A leucine on a helix of the target, a DUF2695 domain-containing protein, offered a hydrophobic foothold on a surface rich in acidic and polar side chains. A nanobody was modelled against this site and mutated in rounds, each compared with the parent, the best design up to that point. All structures and outcomes here were predicted by computation, and none was measured.

Target sequence: MPPKEEKQQRRQLHKERAQKDKMEFLRNLPLAQQTITDLFDNLDSELEFNGCEHDYTLTDRFLALQEIKLTDQMIEWFQDNGGYCDCEILWNIEEKFE

Starting nanobody, numbered sequentially along the chain: EVQLVESGGGLVQPGGSLRLSCAASGSILNVFGYAWYRQAPGKGRELVAGIFSSGYANYADSVKGRFTISRDNAKNTLYLQMNSLRPEDTAVYYCAFYLHSPGIPAAEEYWGQGTLVTVSS

Predicted structure:
């Protein structure tokens, strides 16, 4: 295989793996995807208004109006994705949905 | 003892409008969010609209563009403007206030008794 075609094949394999990884990420969400994207929009407004207490206070408030309890499973998922507080959920996790 | 009282329900024809109000009988501090829920006969309760202290509002897909949640800060009253009403909007509508008092670990909820909205020709 010529080096040029070998390089192009490697790039294609990386693209296919990235697509698979994103599809798997979206299939294993702890909440409906729309609920999570709504959370990001809510946190953008609520953090500006209330600030961050370096915990999940604002996330818990958002979920409460959805009649959803903030579970240990959800917190583990947030932390696995870099979200250890309301600020980090917005800063680190939202970009994974872009 | 604080009570929430809904009003503004009634009988209306399809395509009509109603404005629901929810007033507190006393002072409630530390409210972070407000919501309207509804329950049709034989169905579970569902969120219609919510609004947070920041002004962020969200709506059920079934009411987007037709209903508007709002607050009157001077009167401490929650409203739901319902336009272009449909028979499937028939339900008992409830308001809820959500608060988080200092020193209390869990969020607290106050609920009204409900106001009936009937949409029928």
């Amino acid at each position: 295989m010529p080096p040029k075609e070998e390089k192009q094949q490697r790039r294609q394999l990386h693209k296919e793996r990235a697509q698979k990884d994103k599809m798997e990420f979206l299939r294993n969400l702890p909440l409906a995807q729309q609920t999570i994207t709504d959370l990001f929009d809510n946190l953008d407004s609520e953090l500006e208004f209330n600030g961050c207490e370096h915990d999940y206070t604002l996330t818990d408030r958002f979920l409460a109006l959805q009649e959803i309890k903030l579970t240990d499973q959800m917190i583990e998922w947030f932390q696995d994705n870099g979200g250890y507080c309301d600020c980090e959920i917005l800063w680190n996790i939202e970009e994974k949905f872009e | 003892e604080v009570q929430l009282v809904e009003s503004g329900g009634g009988l209306v024809q399809p395509g009509g409008s109603l404005r629901l109000s929810c007033a507190a009988s006393g002072s409630i501090l530390n409210v972070f969010g407000y919501a309207w829920y509804r329950q049709a006969p034989g169905k579970g309760r569902e969120l219609v609209a919510g609004i947070f202290s920041s002004g962020y509002a969200n709506y059920a897909d079934s009411v987007k563009g037709r209903f508007t949640i709002s607050r009157d800060n001077a009167k401490n009253t929650l409203y739901l403007q319902m336009n272009s009403l449909r028979p499937e909007d028939t339900a008992v509508y409830y308001c809820a206030f959500y608060l988080h008092s200092p020193g209390i670990p869990a969020a607290e909820e106050y609920w009204g008794q409900g106001t009936l909205v009937t949409v029928s020709s």

That leucine, Leu65, initially touched the binder's Phe32, Phe52 and Tyr98, and its backbone hydrogen-bonded to framework Tyr37. Binder Arg45 formed a salt bridge with target Glu67, while CDR2 lay along the target from Asp41 to Phe49.

In round 1, Phe32Val/Tyr56Phe/Tyr98Phe scored far below the parent. Phe32 in CDR1 had rested on target Arg61 and Leu65, Tyr56 in CDR2 on Asp41 and Asn42, and Tyr98 in CDR3 on Leu65. With one ring and two hydroxyls removed, the binder had no reliable pose, and no single mutation could be blamed.

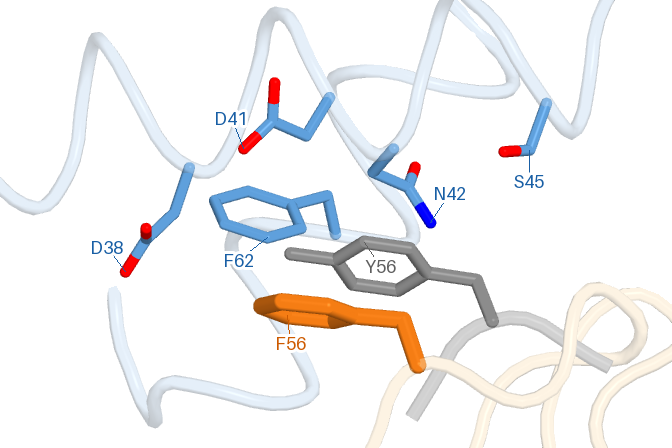
Tyr56Phe, with the old side chain gray and the new one orange, beside target Asp41, Asn42 and Ser45 in blue. These views use one predicted model apiece and draw its polar contacts as dashes; the text counts only contacts that most of the models share.

Round 2 tried Phe52Leu/Ser53Asn/Tyr56Phe, all in CDR2, and ranked far lower. Phe52 had nestled against target Glu46, Phe62 and Leu65, whereas Ser53 only grazed Glu46 and Phe49. Leucine is hydrophobic but lacks a broad, flat ring, which may have been why the variant could not be placed with confidence.

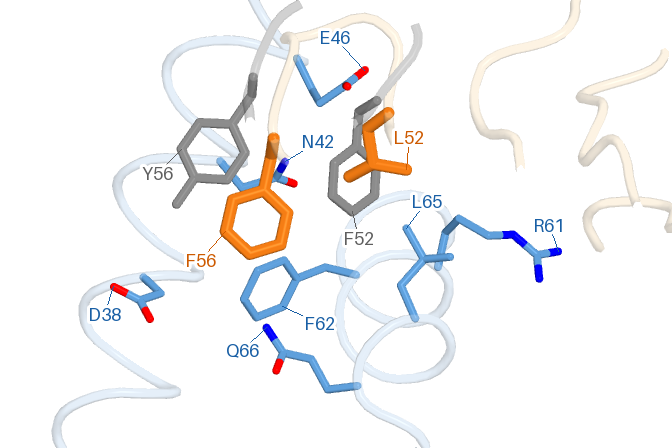
Phe52Leu and Tyr56Phe with target Asn42, Glu46, Phe62 and Leu65.

Phe52Tyr/Tyr56Arg/Tyr98Leu, in round 3, also scored far below the parent. Arginine might have seemed a good partner for target Asp41, but it replaced a ring that had packed there. The other mutations added a hydroxyl near target Phe62 and removed a ring from Leu65, either of which could have disturbed packing. No dependable pose emerged.

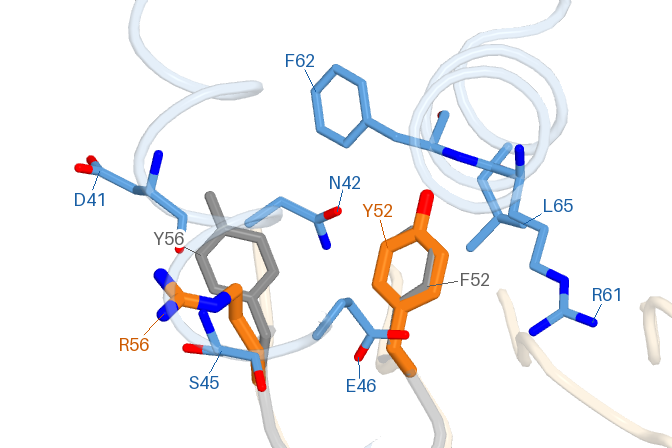
Phe52Tyr and Tyr56Arg overlaid on the parent's pose, near target Asp41, Glu46, Phe62 and Leu65.

With Gly33Asp/His100Asp, round 4 ranked far lower. Gly33 in CDR1 had only brushed target Leu65, and His100 in CDR3 had scarcely reached Arg61. Adding two negative charges near an acidic surface may have been unfavorable, but those faint contacts and the uncertain new pose did not explain the drop.

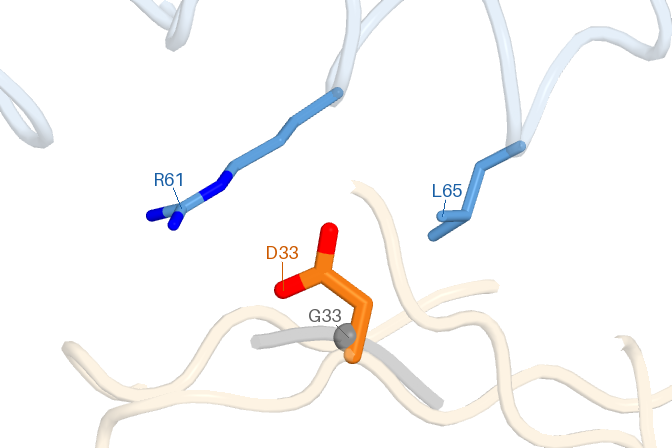
Gly33Asp on the parent's pose, with target Arg61 and Leu65.

Round 5 introduced Ser54His/Tyr56His/Asn58Asp into CDR2 and scored far below the parent. Ser54 had hydrogen-bonded to target Glu46 through both backbone and side chain while lying against Phe49, and histidine was perhaps too bulky there. Tyr56's packing and Asn58's light touch on target Gln66 were also at stake, and no convincing complex resulted.

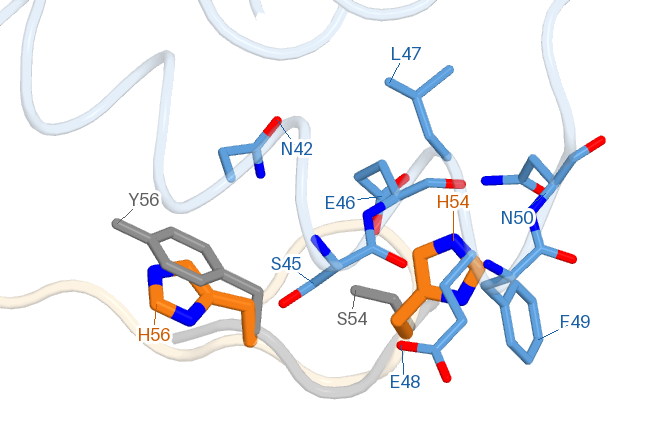
Ser54His and Tyr56His on the parent's pose, beside target Asn42, Ser45, Glu46 and Phe49.

The round 6 variant, Val31Ile/Tyr56Phe/His100Leu, ranked far lower. Val31 in CDR1 had made no lasting contact, His100 had been marginal at target Arg61, and position 56 kept the ring that had met Asp41 and Asn42. The contacts offered no clear reason why the pose became unreliable.

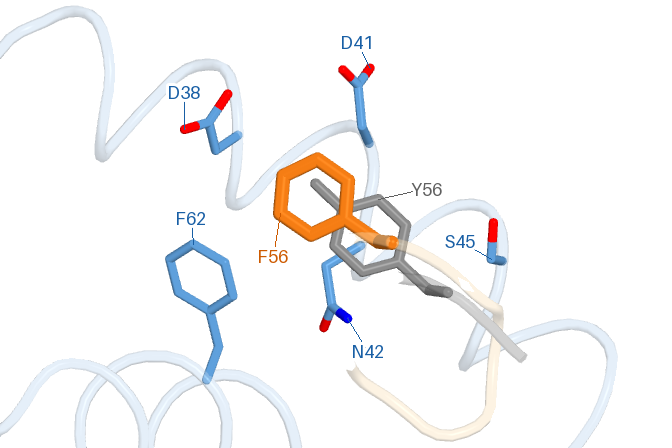
Tyr56Phe among target Asp38, Asp41, Asn42, Ser45 and Phe62.

In round 7, Ser53Asn/Ser54Asp/Tyr98Ser scored far below the parent. Aspartate put a negative charge where Ser54 had donated a hydrogen bond to target Glu46, and serine at 98 removed a ring from Leu65. Repulsion and lost packing were both plausible causes, though there was no trustworthy structure to distinguish them.

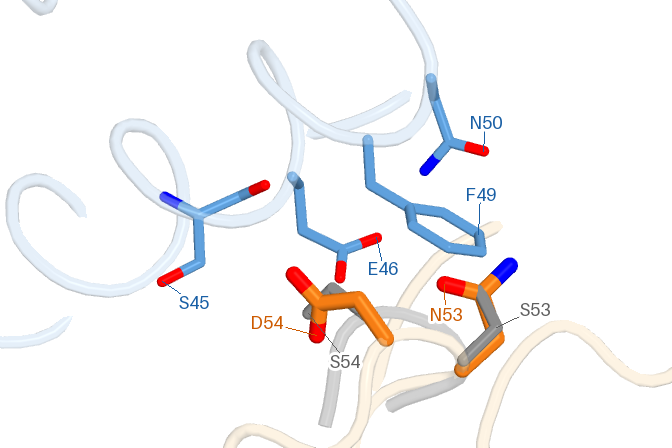
Ser54Asp and Ser53Asn on the parent's pose, facing target Ser45, Glu46, Phe49 and Asn50.

Tyr34Lys/Tyr98Phe ranked far lower in round 8. Tyr34 in CDR1 had skimmed target Leu65, against which Tyr98 packed. A charged lysine may have been poorly suited to that hydrophobic neighborhood, but the mutations came together and the binder's placement was unresolved.

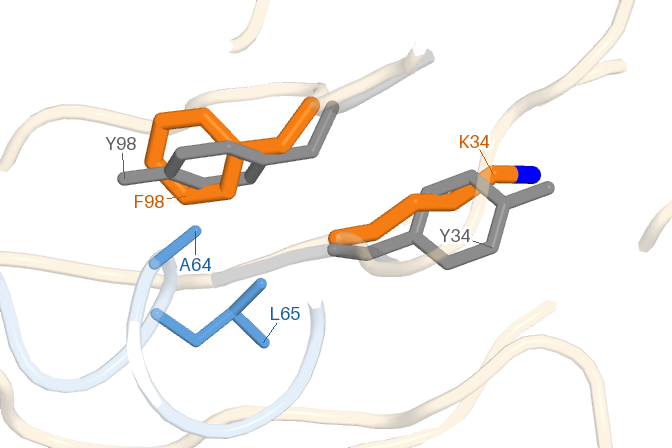
Tyr98Phe and Tyr34Lys on the parent's pose, by target Ala64 and Leu65.

Round 9, Phe32Ile/Phe52Asp, scored far below the parent. Both original rings had touched target Leu65. Aspartate at 52 would have faced hydrophobic Phe62 and Leu65 as well as negatively charged Glu46, a likely mismatch on both counts. The prediction settled on no firm pose.

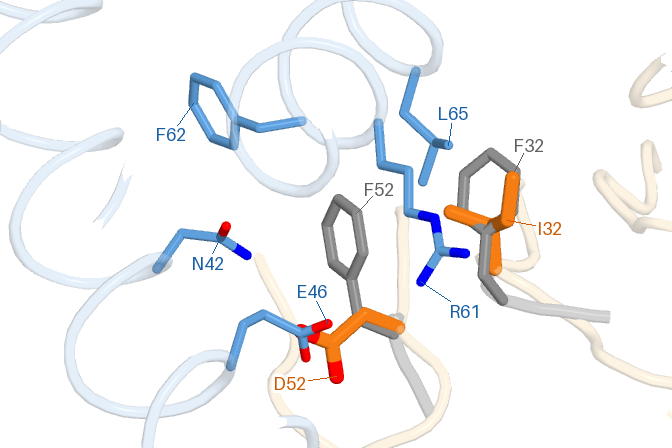
Phe52Asp and Phe32Ile on the parent's pose, with target Glu46, Arg61, Phe62 and Leu65.

In round 10, Gly33Asp/Tyr56Phe/Tyr98Phe ranked far higher and became the parent. Asp33 packed against target Leu65, which glycine had hardly reached, despite lying near the like charge of Glu46. Phe56 kept Asp41 and Asn42 and added Ser45, while Phe98 stayed on Leu65. Elsewhere in the binder, Ala35 met target Leu65, Ser53 settled against Phe49, and Ser54 gained a hydrogen bond to Ser45, suggesting a closer overall fit. Each mutation had already appeared in a losing variant, so their effects seemed to depend on their company.

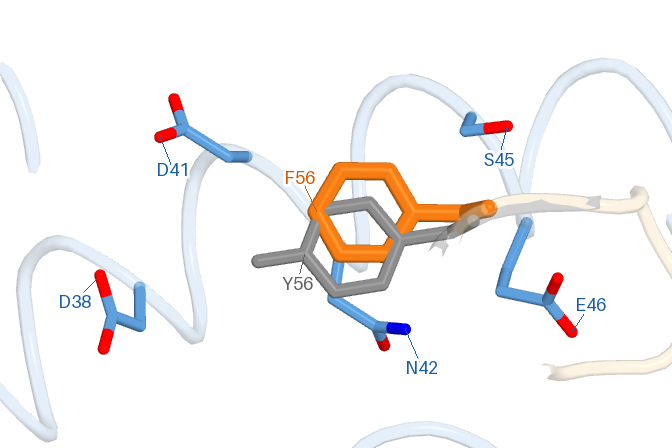
Tyr56Phe with target Asp41, Asn42, Ser45 and Glu46.

Round 11 added Leu29Ser/Asn58Leu/His100Asp and scored far below this new parent. By then Asn58 hydrogen-bonded to target Gln66 and His100 leaned on Arg61, while Leu29 in CDR1 had no stable contact. The variant lacked a credible pose. His100Asp had now featured in two large drops, casting suspicion on it despite the nearby positive arginine.

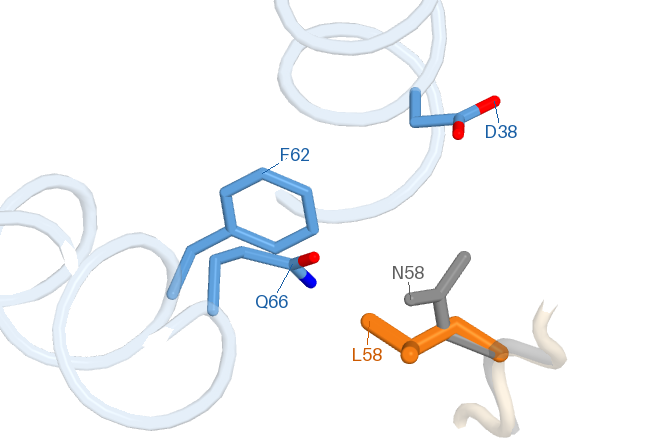
Asn58Leu on the parent's pose, near target Asp38, Phe62 and Gln66.

Ser54Leu/Phe56Val, in round 12, ranked far lower. Leucine could not reproduce the hydroxyl's part in Ser54's hydrogen bonds to target Ser45 and Glu46, and valine offered less reach than the ring spanning Asp41, Asn42 and Ser45. Either loss might have accounted for the poorly defined complex.

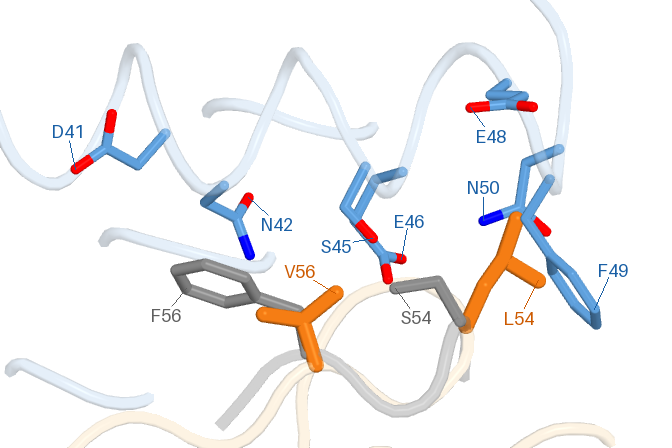
Ser54Leu and Phe56Val on the parent's pose, along target Asp41, Ser45, Glu46 and Phe49.

Round 13 brought Phe32Val/Asn58Leu, which scored above the parent and was carried forward. Leu58 exchanged asparagine's hydrogen bond to target Gln66 for packing against Asp38, Phe62 and Gln66. Phe32 had already lost its steady contacts in the parent, and Val32 made none. Hydrophobic contact with Phe62 was therefore the likelier source of the gain, although neither mutation was tested alone and both had appeared in losing combinations.

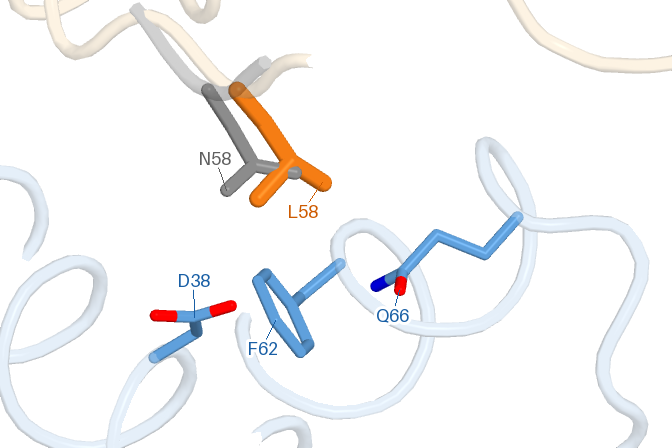
Asn58Leu beside target Asp38, Phe62 and Gln66.

In round 14, Ser53Tyr/Gly55Arg ranked far lower. Ser53 had been hydrogen-bonding to target Glu46 and Asn50 and touching Phe49, with Gly55 just reaching Glu46. Two large side chains probably crowded this part of CDR2, whatever attraction arginine offered, and no secure pose was found.

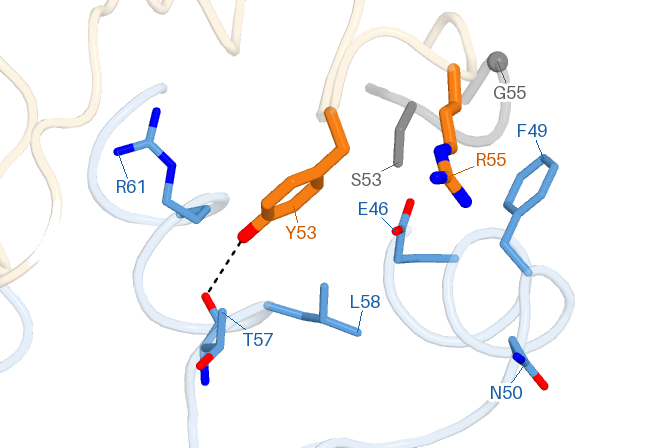
Ser53Tyr and Gly55Arg with target Glu46, Phe49, Asn50 and Arg61.

Leu99Ala/Ala106Gly scored about level with the parent in round 15 and was not kept. Neither CDR3 position had a persistent target contact before or after, which probably explained why trimming them mattered little.

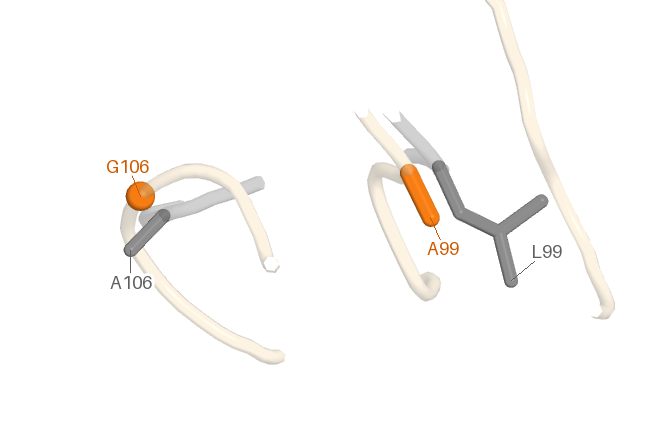
Ala106Gly and Leu99Ala, with no target residue close enough to draw.

Round 16 tried Phe56Tyr/Leu58Asn/Phe98Tyr and ranked far lower. These reversions restored hydroxyls to the rings facing target Ser45 and Leu65, and replaced the leucine on Phe62 with a polar amide. The pose became uncertain, suggesting that Val32 and Asp33 needed at least one of the reverted mutations alongside them.

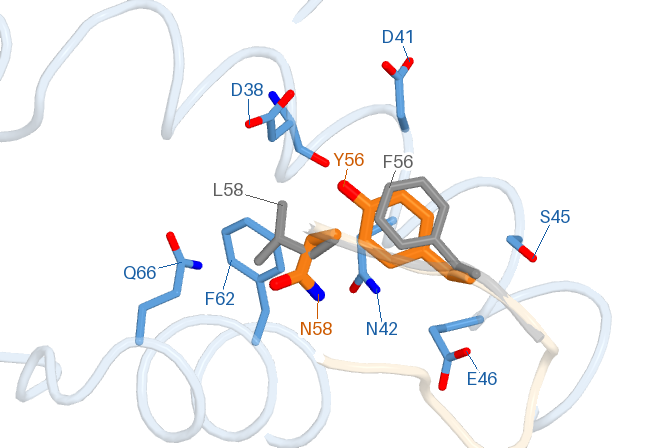
Phe56Tyr and Leu58Asn on the parent's pose, with target Asp38, Asn42, Ser45, Phe62 and Gln66.

The best design came from round 13 and carried Phe32Val/Gly33Asp/Tyr56Phe/Asn58Leu/Tyr98Phe. It ranked far higher than the starting nanobody, with a confidently predicted interface.

Final sequence: EVQLVESGGGLVQPGGSLRLSCAASGSILNVVDYAWYRQAPGKGRELVAGIFSSGFALYADSVKGRFTISRDNAKNTLYLQMNSLRPEDTAVYYCAFFLHSPGIPAAEEYWGQGTLVTVSS

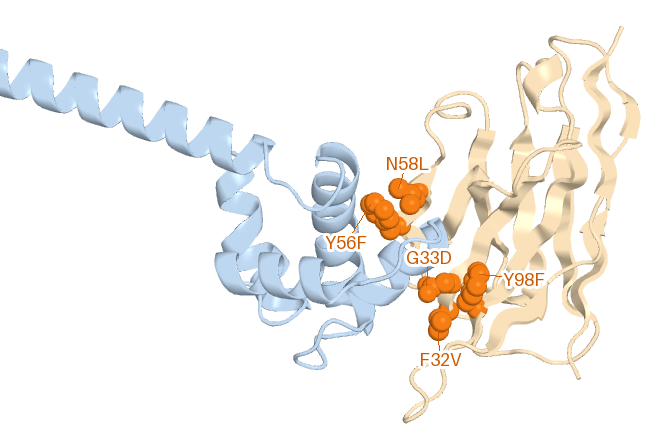
The whole final complex, with the target pale blue, the binder pale orange and the side chains that differ from the start as orange spheres.

The predictions favored a binder that covered target Leu65 and Phe62 with hydrophobic side chains: phenylalanine at 52 and 98, alanine at 35 and leucine at 58. Along the stretch from target Asp41 to Asn50, they favored phenylalanine at 56 and small hydrogen-bonding serines at 53 and 54. Framework Tyr37 and Arg45 held the target's Leu65 backbone and Glu67, framework Leu47 met Gln66, and His100 rested on Arg61. Binder Asp33 belonged to the favored combination, but it ended near Glu46 without its packing on Leu65, and its own value remained unclear.

The combinations to avoid, by these predictions, replaced Phe52 or His100, enlarged positions 53 to 55, put lysine at 34, or removed the ring at 56 or 98. Because mutations always came in groups, each preference was an inference that depended on the surrounding residues.